# Design review: a minibinder against a HigA family antidote protein

A helical glutamate, ringed by binder arginines in the starting model, is the most distinctive residue of this site on a bacterial addiction module antidote protein of the HigA family. All structures here are computed, as is every verdict on whether a change strengthens, weakens or maintains binding.

Target sequence: MAYFKDGMPPIHPGEILREEYLVPLDMSANALAVALRVTAARINEIVREERGITPDTALRLARYFGGDARSWLNLQVNYDLKVAERDHGERIETEITPRDPAAAQAGRSPAAK

Starting minibinder, 91 residues: SNEFFKLLSPDMLIRLFRVAVRQAVRLIKKAKTDEEYAEIFNQIAHGYFGISEVAPELQEKLRQIMKDLFKDYGAEEYLDKYAKKVFPSLS

Co-folded model of the target and the binder:
């Protein structure tokens, strides 16, 4: 059985939209797309976790459901960062030498390579 | 640190937490060995570290959400262990 190695699994904003808004309201992705005046494909892809939340979508969601667009965007940034860390983090740490001598102190000060 | 939770409105934090707990309970229900349980709790600890730093009223609301979800999924026997990982000062 595979496990997430570094804490809570990445939560896509589409899961929050689906489980916390659409399901409790008995609302379809298509109905939401009509209400937001965007394509059904955009909302269905977000709900299926295949498309991210853009600033335009975040503003429409905040207008329609209340709350703030910044929270939607912060959910998206967190998801993107967690996925990138999972998929590329170790490689990036190997490939990039910290510029800060204090950070290089954790391994080797002036680790010129 | 856990600056991410501070970037969400209280309402969005509650929603995120509910989704996260639901995922965790599903994983707990599927685990079959002590190693699988330990890894799930380790993942929970990393994901929820610092949520105990939010306002006490919000912490209590989050704790109640967790309790309700564990009950709803028939996972009450794991609640104390999970609560200690998420709210180490509250047990």
């Amino acid at each position: 059985m595979a496990y997430f190695k570094d804490g809570m699994p990445p939560i896509h904003p589409g899961e929050i939209l689906r489980e916390e808004y659409l399901v409790p309201l008995d609302m379809s992705a298509n109905a939401l797309a009509v209400a937001l005046r965007v394509t059904a494909a955009r909302i269905n892809e977000i709900v299926r976790e295949e498309r991210g939340i853009t600033p335009d979508t975040a503003l429409r969601l905040a207008r329609y459901f209340g709350g703030d667009a910044r929270s939607w965007l912060n959910l998206q940034v967190n998801y993107d960062l967690k996925v990138a860390e999972r998929d590329h983090g170790e490689r990036i740490e190997t490939e990039i030498t910290p510029r800060d001598p204090a950070a290089a102190q954790a391994g080797r000060s002036p680790a010129a390579k | 640190s856990n600056e991410f939770f501070k970037l969400l409105s209280p309402d969005m934090l509650i929603r995120l937490f509910r989704v996260a707990v639901r995922q965790a309970v599903r994983l707990i229900k599927k685990a079959k060995t002590d190693e699988e349980y330990a890894e799930i709790f380790n993942q929970i600890a990393h994901g929820y570290f610092g949520i105990s730093e939010v306002a006490p009223e919000l912490q209590e609301k989050l704790r109640q959400i967790m309790k309700d979800l564990f009950k709803d999924y028939g996972a009450e026997e794991y609640l104390d262990k999970y609560a200690k990982k998420v709210f180490p000062s509250l047990s």

The glutamate is target E20. Binder helix 2 runs past it and the nonpolar target residues I11, I16, W72 and L75. Helix 1 lies beside target N74 and N78, and helix 3 faces the target's N-terminal loop.

## Step 1: R22K/E39K

Binder R22, in helix 2, forms a salt bridge with target E20, while E39, in helix 3, grazes target F4 and K5. Predicted affinity holds level, and the starting design remains the current lead. The lysines only brush target E20 and F4, respectively. Binder Y48 gains contact with target I11 and K82, possibly offsetting the lost bridge.

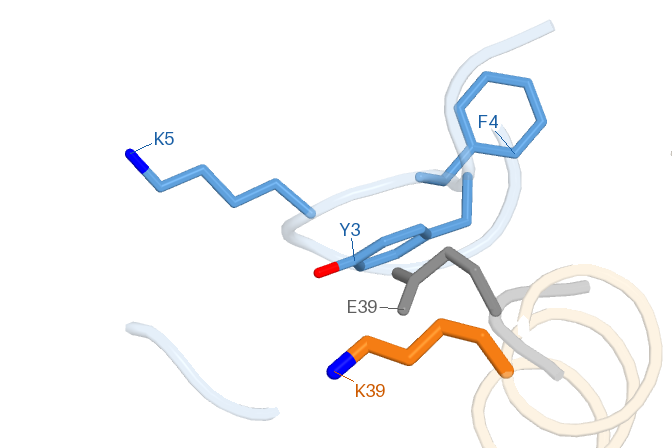
E39K beside target Y3, F4 and K5, with the old side chain gray, the new one orange and target residues blue. The close-ups each come from a single predicted structure, whose polar contacts are dashed; some don't hold up in repeat predictions, and the text doesn't count them.

## Step 2: E36N

In helix 3, binder E36 rests against target Y3 and hydrogen-bonds to it. The change leaves predicted affinity about the same and is not kept. N36 has no lasting partner, and binder Q43 leaves target G7, so these contacts seem dispensable.

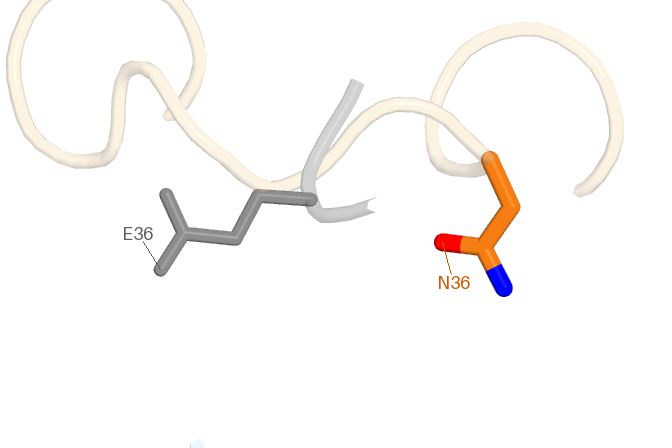
E36N, with the old binder laid onto the new pose and no target residue near enough to draw.

## Step 3: I44Y

Binder I44, also in helix 3, makes no consistent contact with the target. Predicted affinity rises, and this becomes the current lead. The pose shifts: Y44 lies against target P9, binder Q43 moves from target G7 to P9, binder F4 reaches target M8, and binder Y48 makes a backbone hydrogen bond with target G7. Aromatic rings pair well with proline, which may help settle this loop.

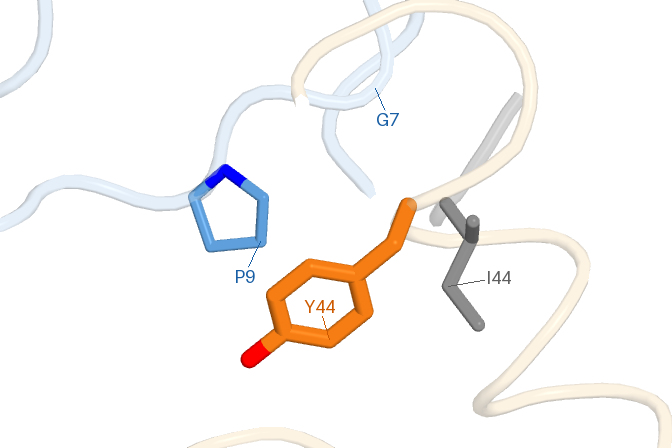
I44Y with target G7 and P9.

## Step 4: D80E

Binder D80 sits in helix 5, off the interface. Predicted affinity is essentially unchanged, so D80 stays. The longer acid finds no target partner either.

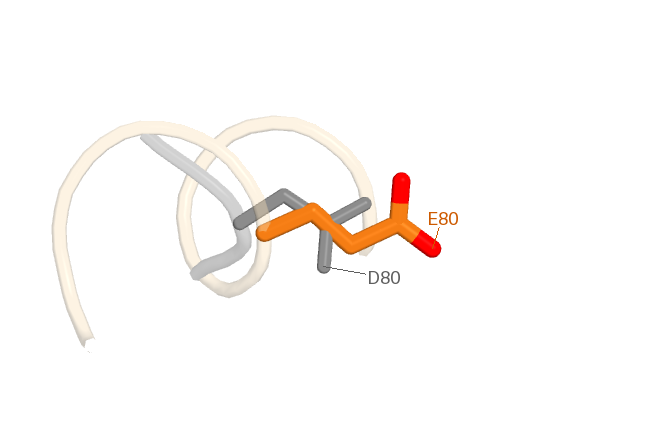
D80E, with no target residue close enough to show.

## Step 5: H46E/K61Y

Binder H46, in helix 3, skims target D6, and K61, in helix 4, has no regular target partner. The pair makes little difference to predicted affinity and is dropped. E46 only brushes target K5 and D6, and Y61 remains unengaged, which probably explains the indifference.

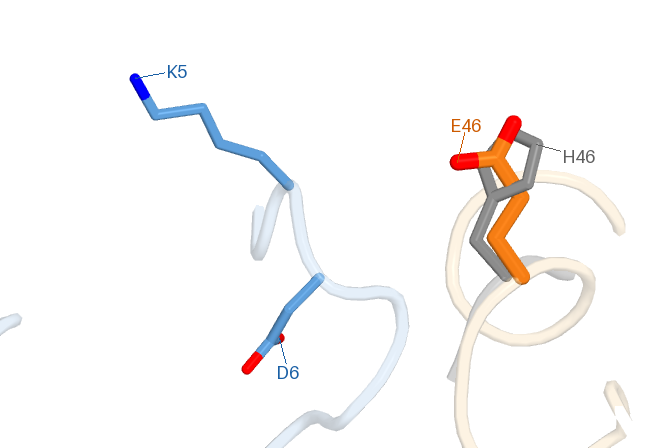
H46E near target K5 and D6.

## Step 6: E39D/Y48M

Binder E39 now grazes target M1. Y48, further along helix 3, lies against target M8, P9 and I11 and hydrogen-bonds to the backbone of G7 and P9. Predicted affinity stays level, and neither change is kept. D39 is disengaged, M48 retains only target M8, and binder F4 loses that residue. A new hydrogen bond from binder Q43 to the target G7 backbone may compensate, or the tyrosine's contacts may be worth little.

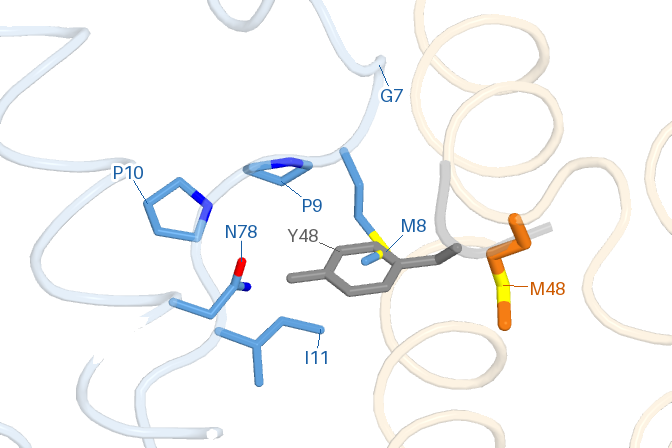
Y48M among target G7, M8, P9, P10, I11 and N78.

## Step 7: L7Y

Binder L7, in helix 1, leans on target N74 and hydrogen-bonds to it through its own backbone. With predicted affinity steady, the leucine stays. Y7 preserves both interactions, though binder Q43 loses a hydrogen bond to the target F4 backbone. The position apparently has room for a ring.

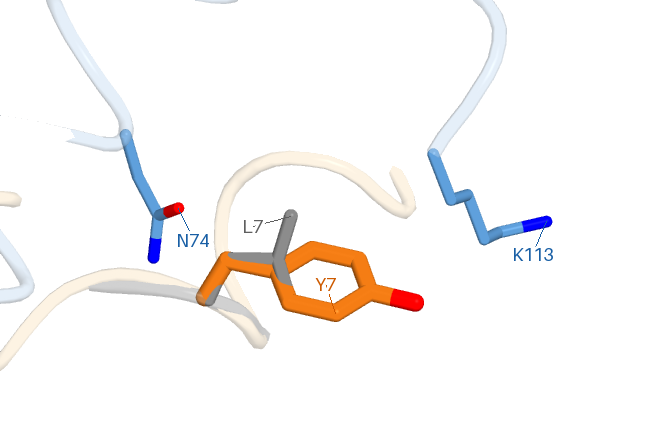
L7Y with target N74 and K113.

## Step 8: R18K

In helix 2, binder R18 lies along target E20 and forms a salt bridge with it. Predicted affinity is maintained, and the current lead stands. Lysine makes the same contacts, suggesting that either long, positive side chain serves.

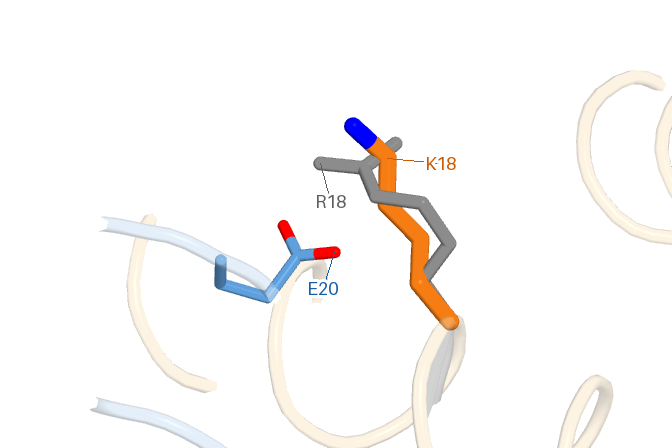
R18K beside target E20.

## Step 9: V19I

Binder V19, in helix 2, nestles among target I11, E15 and I16. Predicted affinity hardly moves, so valine remains. I19 trades target I16 for E19 and E20, and binder Q43 parts from target F4. The extra carbon seems to redistribute packing without improving it.

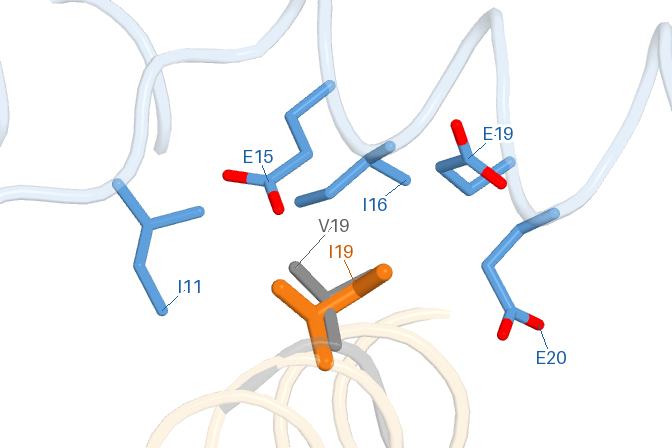
V19I among target I11, E15, I16, E19 and E20.

## Step 10: R26N

Binder R26, later in helix 2, pairs its charge with target E19. The change is neutral for predicted affinity and is set aside. N26 loses the salt bridge, which may be worth little because water competes for peripheral charges.

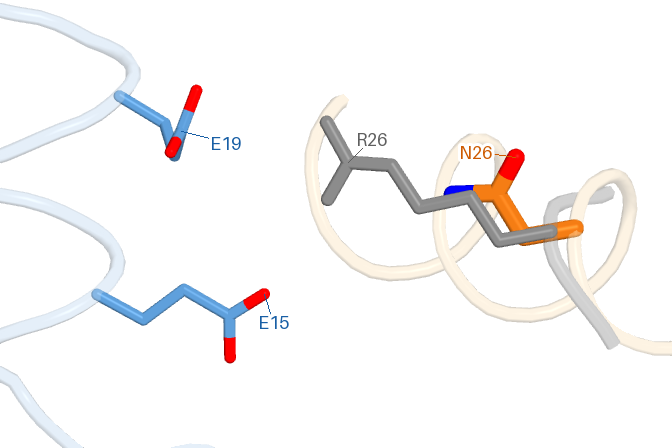
R26N with target E15 and E19.

## Step 11: F4Y

Binder F4, in helix 1, contacts target M8, N74, L75 and N78. Predicted affinity neither rises nor falls appreciably, and F4 stays. Tyrosine keeps all but N74, so the shared ring probably does the work.

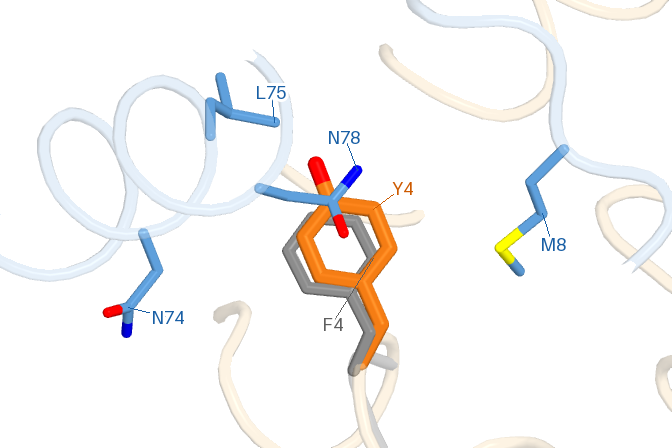
F4Y against target M8, N74, L75 and N78.

## Step 12: D11G

Binder D11, early in helix 2, makes glancing contact with target Y21. Predicted affinity is similar, and glycine is not adopted. G11 is disengaged, while binder S9 gains a hydrogen bond to target D68 and binder Q23 settles against target E15. These gains might balance glycine's cost to the helix.

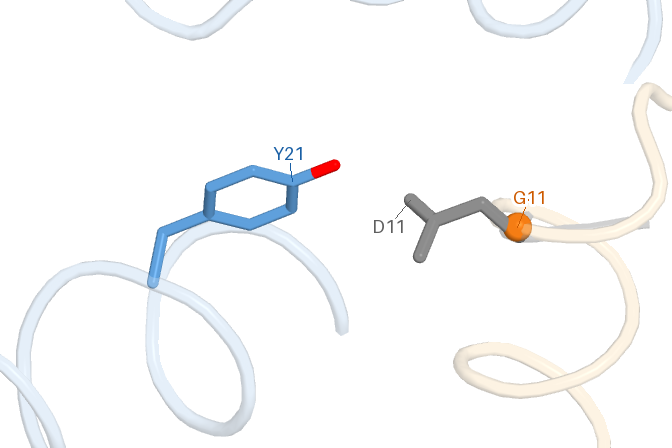
D11G near target Y21.

## Step 13: Y48W

Binder Y48 still spans target M8, P9 and I11, with hydrogen bonds to the loop backbone. Tryptophan leaves predicted affinity about where it was and is not retained. W48 contacts only target M8, and binder Q43 loses its links to target F4 and P9. As in step 6, the tyrosine's network looks replaceable.

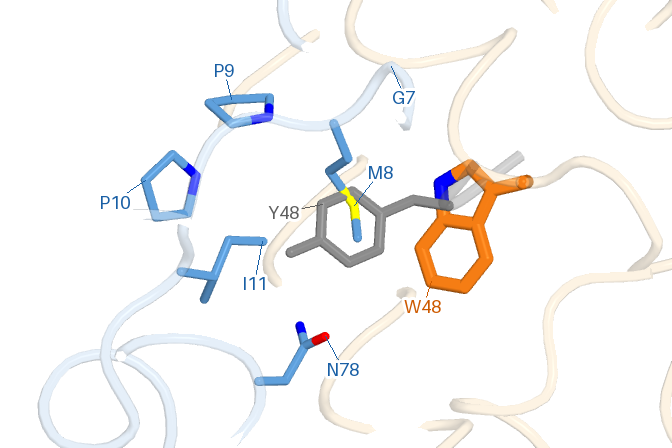
Y48W with target G7, M8, P9, P10, I11 and N78.

## Step 14: E57D

Binder E57, in helix 4, does not engage the target. Predicted affinity is flat, and E57 remains. The shorter acid also stays clear, so it presumably has little to affect.

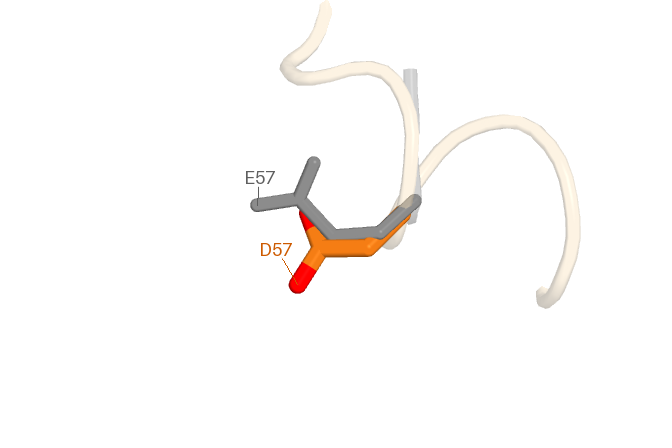
E57D, with no target residue within drawing range.

## Step 15: L7F/R15Y

Binder L7 contacts target N74. R15, in helix 2, lies against target E20 and Y21, forms a salt bridge with E20, and hydrogen-bonds to the E20 backbone and to Y21. Predicted affinity falls sharply, and the pair is rejected. The complex can no longer be modelled reliably, so new contacts cannot be read. Since position 7 tolerates tyrosine, losing the arginine's charge and hydrogen bonds is the likelier cause, though neither change is tested alone.

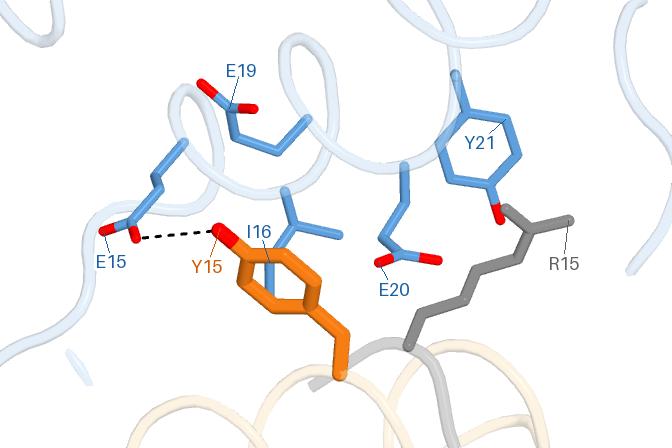
R15Y with target E15, I16, E19, E20 and Y21.

## Step 16: P56K

Binder P56, in helix 4, has no persistent target contact. Predicted affinity rises, and K56 joins the current lead. The lysine is also off the interface. Binder Y48 exchanges its hydrogen bond to target G7 for one to the I11 backbone, and binder F4 loses target M8 and N74. These contacts do not explain the gain, though replacing proline may help the helix.

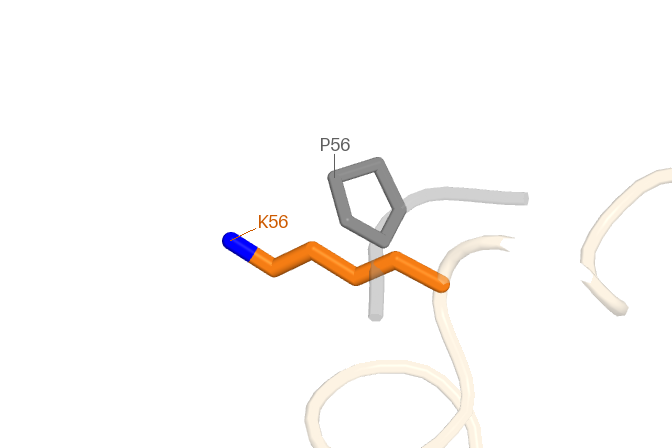
P56K, with no target residue near enough to appear.

## Step 17: Y48L/S89A

Binder Y48 covers target M8, P9 and I11 and hydrogen-bonds to the backbone of the latter two. S89, in the binder's tail, has no target partner. Predicted affinity rises, and both changes carry forward. L48 merely grazes target M8, and A89 stays free. Elsewhere, binder F5 meets target D6, binder A20 meets target M8, and binder R26 bridges to target E19. Leucine may let the loop seat differently, but its effect cannot be separated from that of S89A.

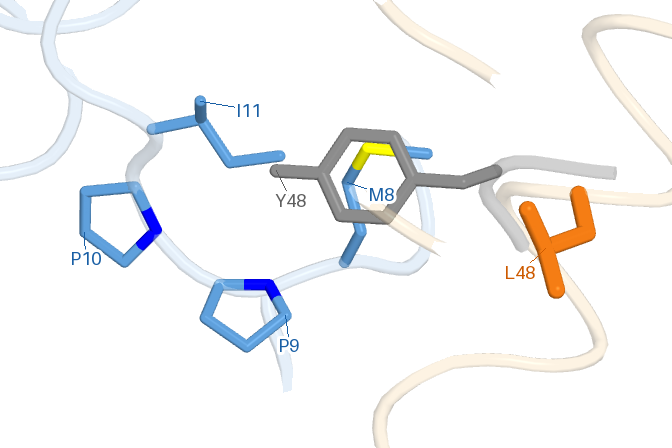
Y48L beside target M8, P9, P10 and I11.

## Step 18: Q23Y

Binder Q23, in helix 2, touches target I11 and E15 and hydrogen-bonds to E15. Predicted affinity falls, so glutamine stays. Y23 keeps those contacts and adds target P9. Binder L16, Q43 and H46 also gain loop contacts, but binder H46 and G47 lose target G7, and the R26 bridge to target E19 breaks. The bulky ring may push the loop into a less favorable position.

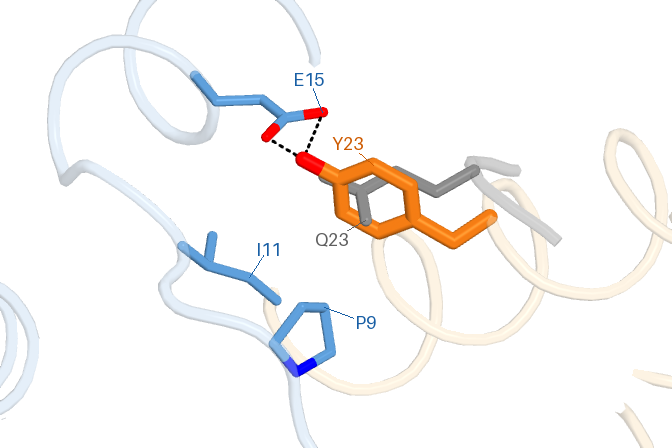
Q23Y with target P9, I11 and E15.

## Step 19: R18F/Y44N

Binder R18 forms a salt bridge with target E20, and Y44 rests on target P9. Predicted affinity falls steeply, and the current lead stands. F18 touches target E20 without pairing charges, and N44 only skims target G7. Binder R15 and R26 lose their salt bridges, and Q23 its packing against target E15, although binder L16 and H46 gain loop contacts. Losing the charge, the ring on proline, or both could be responsible.

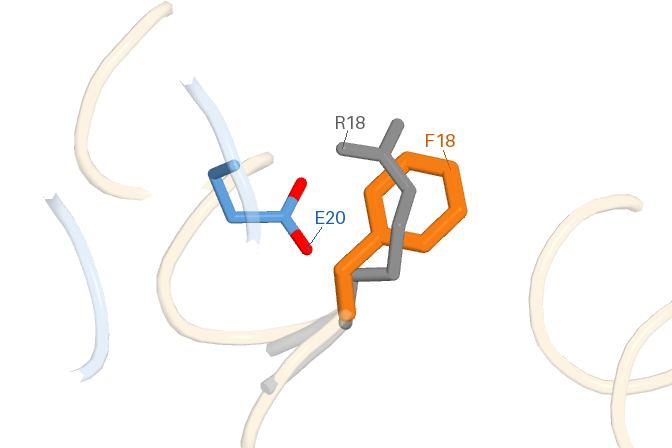
R18F beside target E20.

## What this target wants from a binder

The best design comes from step 17 and carries I44Y/Y48L/P56K/S89A. Its predicted affinity is far above that of the start, and its interface is modelled with confidence.

Final sequence: SNEFFKLLSPDMLIRLFRVAVRQAVRLIKKAKTDEEYAEIFNQYAHGLFGISEVAKELQEKLRQIMKDLFKDYGAEEYLDKYAKKVFPALS

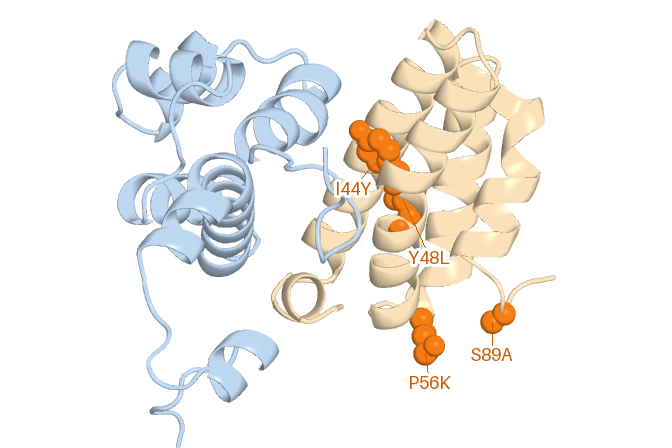
The final complex, with the target pale blue, the binder pale orange and side chains that differ from the start as orange spheres.

The predictions favor positive side chains around target E20, with arginine at binder position 15 and arginine or lysine at 18. The salt bridges from binder R22 and R26 appear less important. Along the target's loop, they favor tyrosine at binder 44 against target P9, and glutamine over tyrosine at 23. Binder L48 with A89, and lysine over proline at 56, are also favored despite little direct contact.

Binder position 4 accepts phenylalanine or tyrosine, 7 accepts leucine or tyrosine, and 19 accepts valine or isoleucine. Nonpolar binder L8, M12 and L16 cover target I11, W72 and L75, while the backbones of binder S9 and G47 bond to target S71 and G7, though none of these positions is varied.

The predictions argue against extra bulk at binder 23, and against combinations that put aromatics in place of R15 or R18 or remove the ring at 44. Added contacts alone are a poor guide to higher predicted affinity.